# Designing a Minibinder for a DUF1573 Domain-Containing Protein

The target is a DUF1573 domain-containing protein from Bacteroidota.

Target sequence: MAKKVIICFIMLNSAAVFGQLAEFGFSDRVHKFDTTTEGEVLSHRYPFINSGDAPLVIAKHKVACECTQVTYPNQPILPGDTASIYMTFDSKGKIGWQYRTIELFANTKKSPTEIEFRVKVVNQR

Starting binder sequence: SPERERQLRQEFEALLQAMLIAEQSDDDFTEEDKDELMQRFEDFAAKVERFMSPEQREAFRQLFQSYLQELQ

In silico complex, binder last:
């Protein structure tokens, strides 16, 4: 079958044909780091449960710069199971208030789903 | 078992659904993104193959290879 025909068929039958979506149940979508000194690498874990009716698959993520690194499971997360989004943020060159978003593209009603962190980065001196 | 087969189908469908949503909703969806998702399909197929009967493995392999051809 031609690629366009398959894509069109899948698009027409996506959520309605499957009838089920996953959902992120984050305990906290926003993390505030304590004030940090420039040059520090910060890390945080965002735990969540799949509160939806279908296995949850995270297809990709987006961040504004490579200073933020994000990792998460590649395999499906079954309904009722827990997992975590792990992030690091390199504060080198990022003096001032940082308000940053991680976008998660997944088979959820709202995609992308946004999680956030914020931190005030000060000079070493 | 029929329950395990159903679960594996749901996981496969979730992977496809997530890929379609990402491709449609992300302006920056690249060939690298597609290649990474295709690798995840291949890894999933290898894992699933271990938990299926020979007939199920062949049927799933044929279906999965068909999707890979159409997506690439």

All structures and outcomes described here come from a structure prediction model rather than from measurement, and real binding may differ.

## The second helix and the patch around target P55

Step 1 takes the starting binder as the baseline and swaps D to Q at position 43, a second-helix site with no steady target contact. Predicted affinity is about the same. Q43 only grazes target N74, while binder L20 gains contact with target F18 and binder D26 stops packing against target K62. The site seems too peripheral for this swap to matter, and the baseline stands.

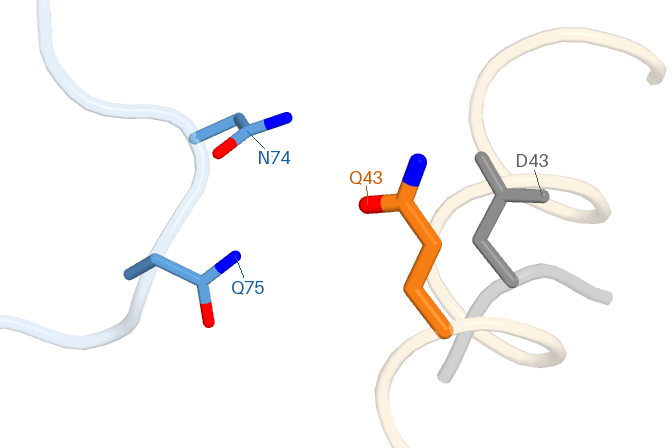
D to Q at position 43 near target N74 and Q75, with the old binder overlaid on the new pose; the old side chain is gray, the new one orange and target residues blue. Only one of the repeated predictions is pictured each time, with dashes for its possible hydrogen bonds; only those that persist from model to model count as bonds in the text.

Step 2 swaps A to L at position 14, where the first helix rests against target P55. The result is a much poorer predicted binder, and the model cannot place it with confidence. A likely explanation is that the helix lies too close to the target here to admit leucine. A14 stays.

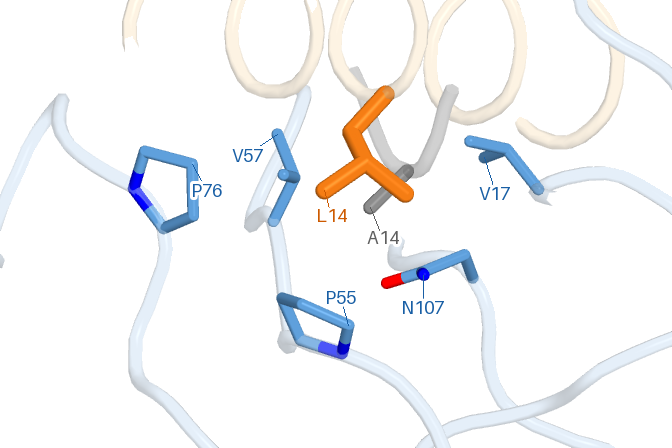
A to L at position 14, with target V17, P55, V57, P76 and N107.

One helical turn earlier, binder E11 lies across target P55, P76 and L78. Step 3 swaps E to W at position 11, and predicted affinity decreases. Tryptophan touches the same residues, so the contacts do not explain the loss, although its rigid ring may fit less comfortably than a flexible chain. The swap is dropped.

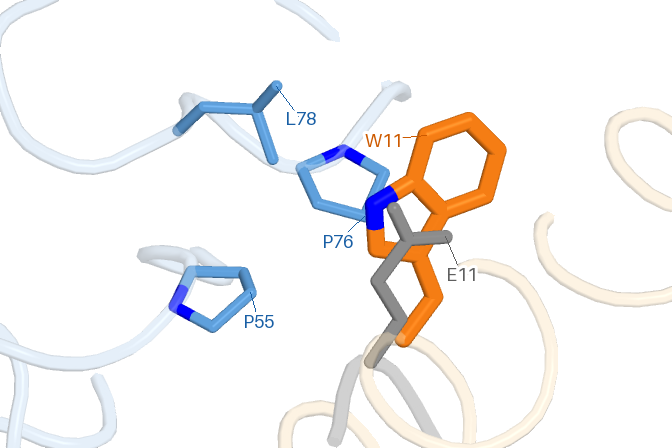
E to W at position 11, with target P55, P76 and L78.

Step 4 swaps Q to Y at position 10, another first-helix residue that leans on target P55. This variant is a poorer predicted binder and is set aside. Y10 still meets the proline, leaving no obvious cause. Aromatic rings often stack well on proline, but the geometry here may not allow it.

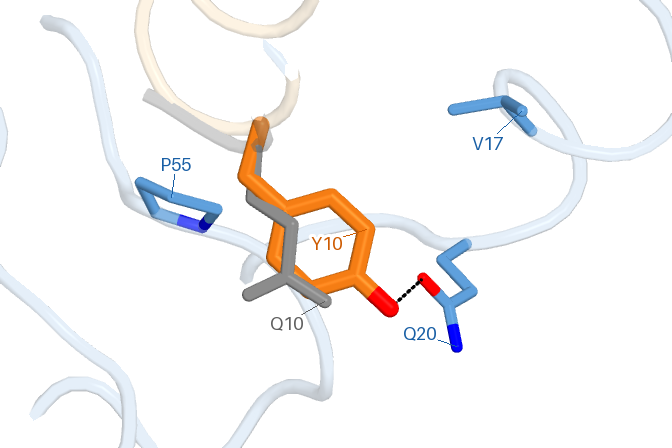
Q to Y at position 10, with target V17, Q20 and P55.

## The third helix, the loop and the contact with target P76

In the third helix, binder L63 has no lasting contact with the target. Step 5 swaps L to E at position 63, leaving predicted affinity essentially unchanged. Glutamate finds no partner either, which probably explains why so large a chemical change matters so little. The baseline keeps L63.

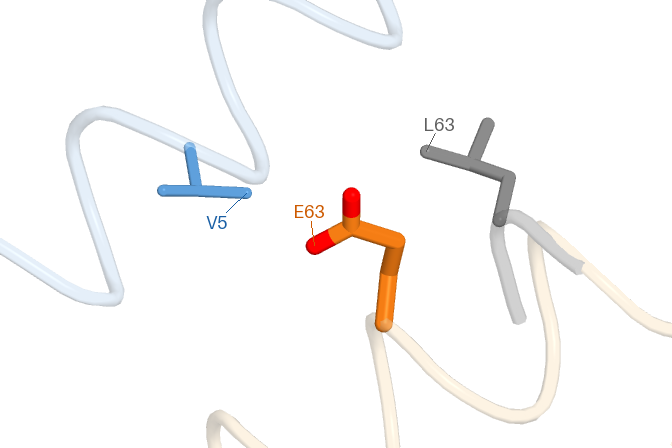
L to E at position 63, with target V5 and the old binder overlaid on the new pose.

Step 6 swaps F to W at position 29, in the loop between the first two helices, where phenylalanine lies against target K60. Predicted affinity decreases sharply. W29 scarcely reaches the lysine, the binder shifts, and binder D26 no longer packs against target K60 or K62. The hydrocarbon stem of lysine can support an aromatic ring, but the larger indole appears to displace the loop. F29 is retained.

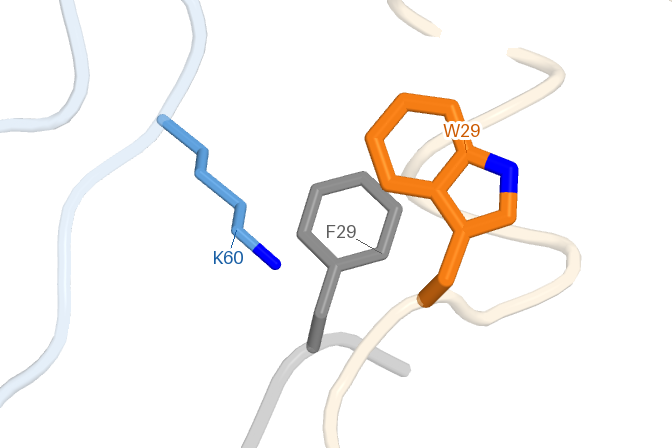
F to W at position 29 beside target K60, with the old binder overlaid on the new pose.

Step 7 swaps D to E at position 27, a loop residue without a steady target partner. Predicted affinity hardly moves, so D27 remains. The longer acid also stays free of the target. Elsewhere, binder E70 gains contact with target K3 and binder S25 loses contact with target F105, changes that may offset each other.

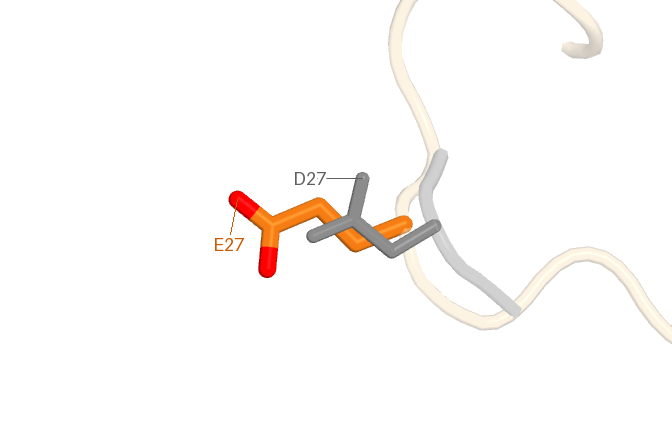
D to E at position 27, with no target residue near enough to draw.

Step 8 swaps E to Q at position 11, the first-helix site spanning target P55, P76 and L78. The variant is a comparable predicted binder and is not carried forward. Glutamine preserves those contacts, and binder F44 now touches target P76. The shape of the side chain therefore seems to matter more here than its negative charge.

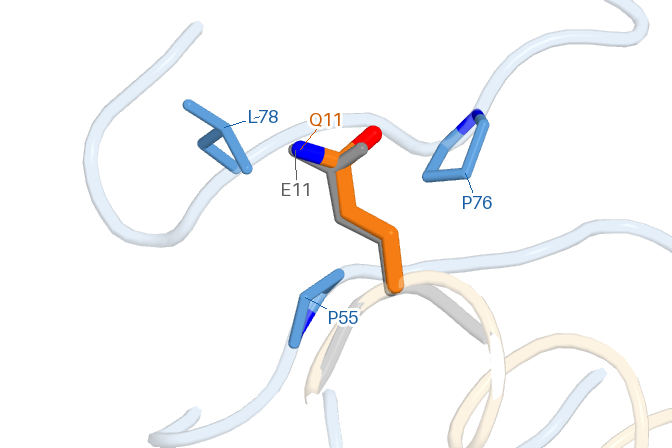
E to Q at position 11, with target P55, P76 and L78.

Back in the loop, binder D28 forms a salt bridge with target K62. Step 9 swaps D to P at position 28. Predicted affinity increases, and this design becomes the baseline. Proline itself only brushes target K60, but its neighbors change roles. Binder D27 gains a backbone hydrogen bond to target K60 and settles against target K62, while binder D26 gives up its packing on those lysines and its salt bridge to K60. Farther away, binder K47 gains a hydrogen bond to target Q75. Because proline restricts backbone rotation, it plausibly holds the loop in a shape that presents D27 to the target.

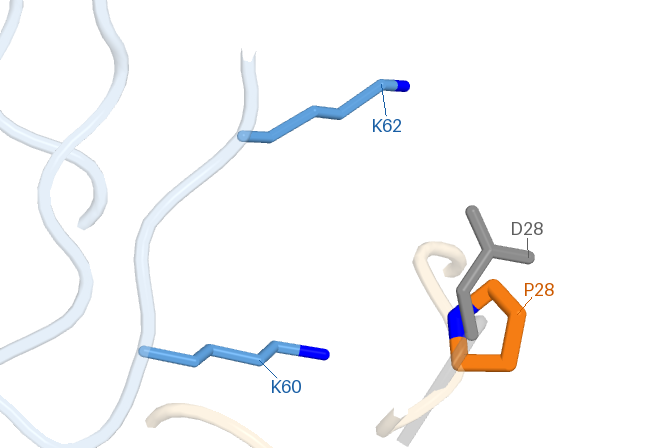
D to P at position 28, with target K60 and K62.

## The first helix, from the target's N-terminal segment to N107

Step 10 swaps F to W at position 12, where the first helix meets F9 in the target's hydrophobic N-terminal segment. Compared with the baseline, which now carries P28, this is a poorer predicted binder. W12 rests on target I10 instead, suggesting that the bigger ring cannot keep a useful aromatic pairing. Binder F12 stays.

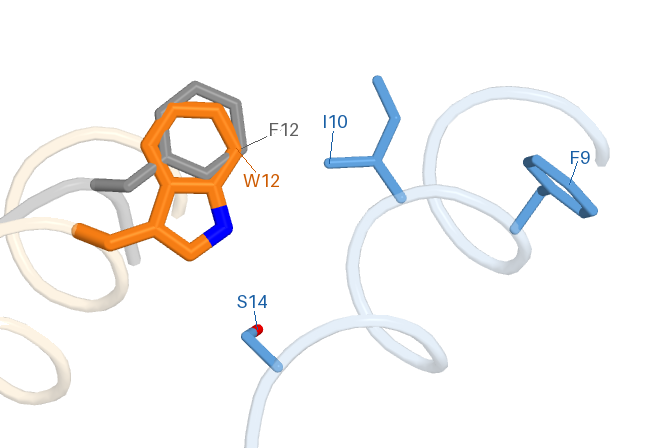
F to W at position 12, with target F9, I10 and S14.

Near the end of that helix, binder I21 sits against target N107. Step 11 swaps I to N at position 21, and predicted affinity decreases. N21 hydrogen bonds to the backbone of target A106 and T108 and touches target S111. Binder Q10 also gains a hydrogen bond to target Q20, and binder A14 reaches target V57. Polar groups must shed water to pair up, so the new bonds may not repay the loss of isoleucine's nonpolar packing. The swap is discarded.

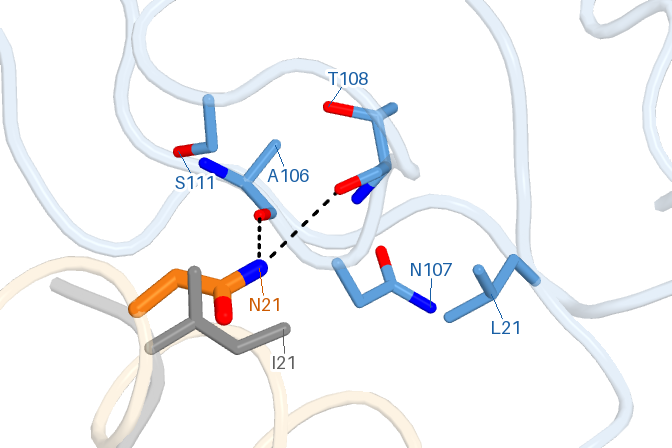
I to N at position 21, with target L21, A106, N107, T108 and S111.

Step 12 swaps R to N at position 9, a first-helix residue in glancing contact with target N13. The outcome is a poorer predicted binder, so R9 remains. The new asparagine just skims target F9. Such faint contacts do not account for the result, though asparagine's low preference for helices could contribute.

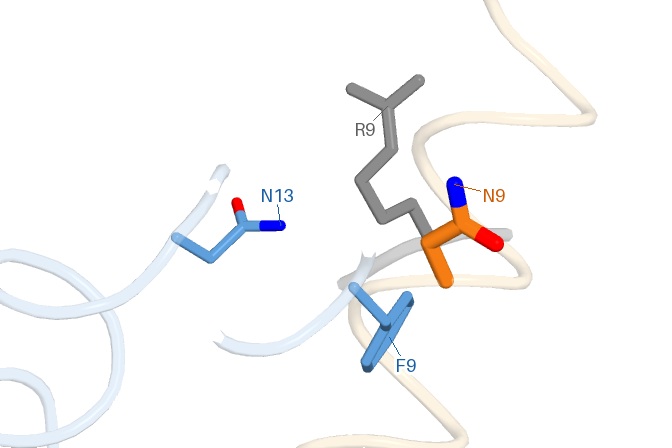
R to N at position 9, with target F9 and N13.

Step 13 swaps Q to Y at position 10 on the P28 baseline, in which glutamine still touches target P55. Predicted affinity decreases steeply, and no reliable binding arrangement emerges. Tyrosine is thus disfavored with either version of the loop, perhaps because its long, flat side chain is hard to accommodate. Why the penalty is larger here is unclear, and the baseline is unchanged.

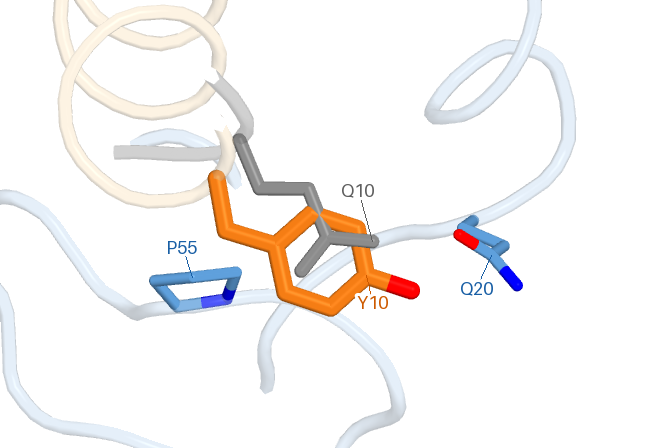
Q to Y at position 10, with target Q20 and P55.

Step 14 swaps I to V at position 21, shortening the side chain that contacts target N107. This yields a poorer predicted binder. V21 makes only marginal contact with target A106 and S111, and binder Q17 loses its packing against target N107. Together with the asparagine result, this suggests that the site needs both the reach and the nonpolar surface of isoleucine, which is kept.

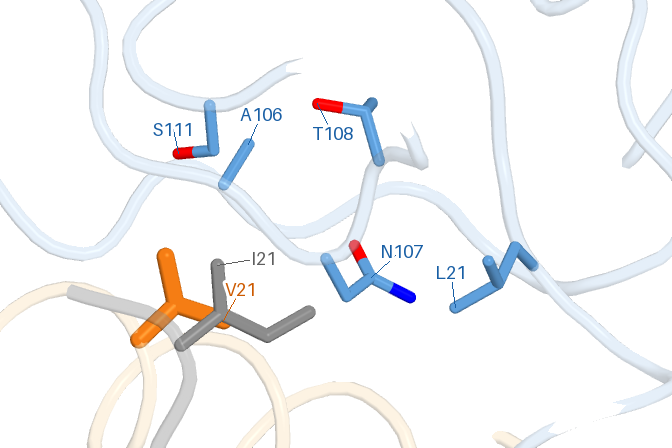
I to V at position 21, with target L21, A106, N107, T108 and S111.

Binder L16, midway along the first helix, nestles against target I6 and I10. Step 15 swaps L to Y at position 16, producing a much poorer predicted binder. Tyrosine holds on to target I6 but loses I10. A flat ring with a polar tip probably matches these branched hydrocarbons less well than leucine does, and L16 stays.

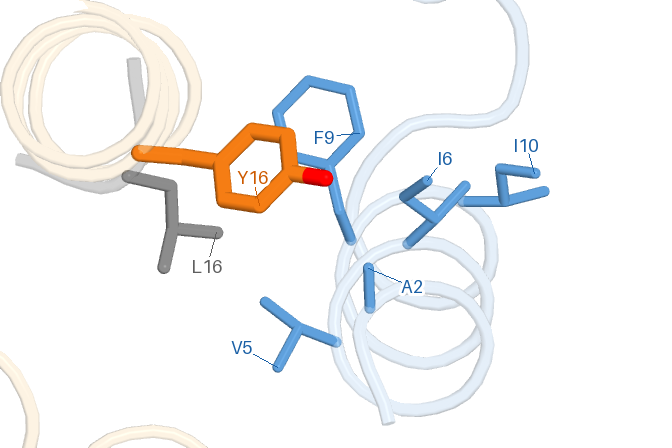
L to Y at position 16, with target A2, V5, I6, F9 and I10.

## The center and rim of the interface

Step 16 swaps E to K at position 11, where the baseline's glutamate touches target P55 and P76. Predicted affinity decreases, and E11 is retained. Lysine keeps only the contact with P76. Since glutamine is tolerated and tryptophan is not, the likely cause is altered shape or added positive charge rather than loss of the acid.

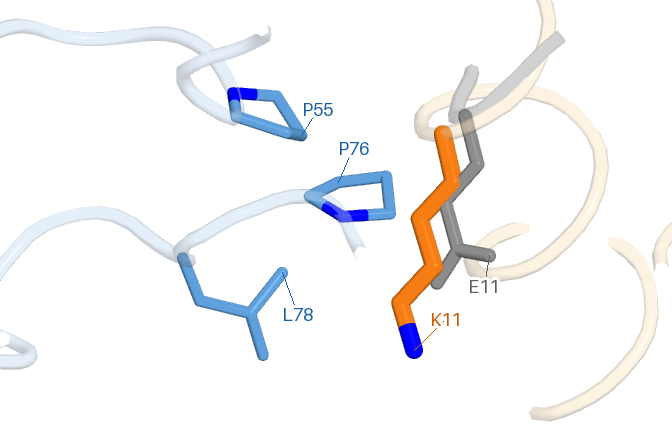
E to K at position 11, with target P55, P76 and L78.

Step 17 swaps A to Y at position 18, a first-helix site surrounded by target V57, A106 and N107. The variant is a far poorer predicted binder, with no dependable placement on the target. As at position 14, a methyl group probably fills the available space, and a large ring would force the surfaces apart. A18 remains.

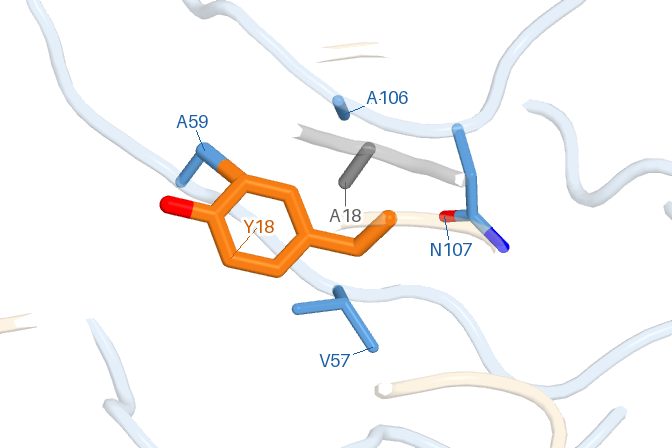
A to Y at position 18, with target V57, A59, A106 and N107.

On the second helix, binder E36 makes no persistent target contact. Step 18 swaps E to A at position 36, and predicted affinity stays about level. Alanine does not engage the target either, consistent with a side chain that contributes little to the interface. The baseline keeps E36.

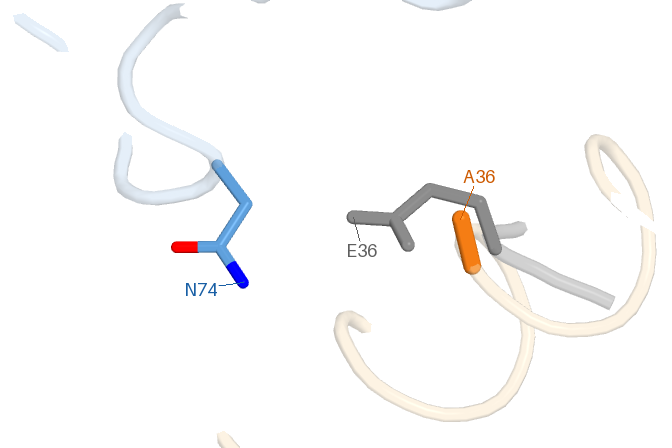
E to A at position 36, with target N74.

Step 19 swaps Q to L at position 10, where the first-helix glutamine lies against target P55. The result is a better predicted binder and becomes the baseline. L10 maintains the proline contact, while binder D27 gains a salt bridge to target K60 and binder L15 loses contact with target V57. Leucine plausibly offers the proline ring a nonpolar partner without the length and rigidity of tyrosine, although the distant salt bridge may also contribute.

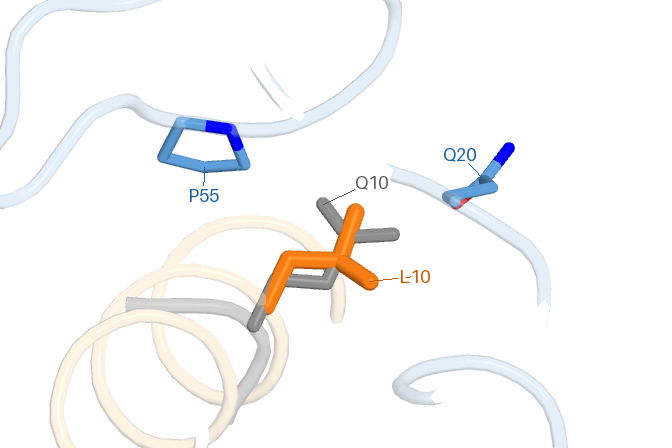
Q to L at position 10, with target Q20 and P55.

## The interface as a whole

The best design overall carries D to P at position 28 and Q to L at position 10, and it is a far better predicted binder than the starting design.

Final binder sequence: SPERERQLRLEFEALLQAMLIAEQSDDPFTEEDKDELMQRFEDFAAKVERFMSPEQREAFRQLFQSYLQELQ

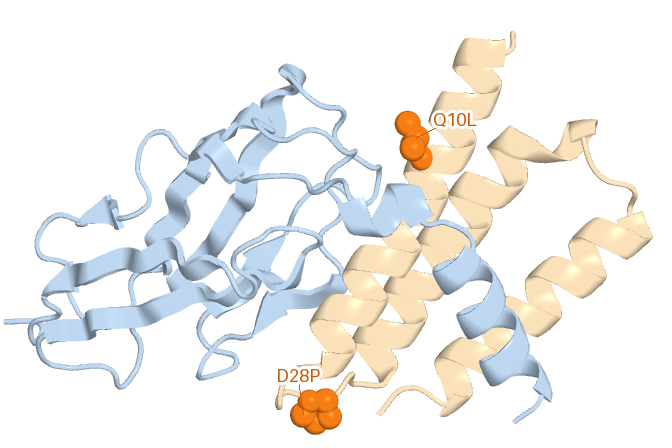
The final complex, with the target pale blue, the binder pale orange and the side chains changed from the start as orange spheres.

The predictions favor a first helix that fits closely along target P55, V57, A106 and N107. On the binder, that means small alanines at positions 14 and 18, leucine at 10 and isoleucine at 21, with Q17 hydrogen bonding to target Q20 and N107. Position 11 accepts glutamate or glutamine, while binder F12 and L16 suit the target's hydrophobic N-terminal segment better than the larger residues tried.

Around target K60 and K62, the favored binder loop combines an acid at position 27, proline at 28 and phenylalanine at 29. In the modelled second helix, L37 rests on target A59, R40 hydrogen bonds to the backbone of target I58, and D43 and K47 hydrogen bond to target Q75, although the steps do not establish how much these contacts contribute.

The predictions disfavor introducing or enlarging aromatic rings at binder positions 10, 11, 12, 16, 18 and 29. They also disfavor leucine at 14, lysine at 11, asparagine at 9, and valine or asparagine at 21. Predicted affinity is best served by side chains sized to the available space and a loop shaped to meet the target's lysines.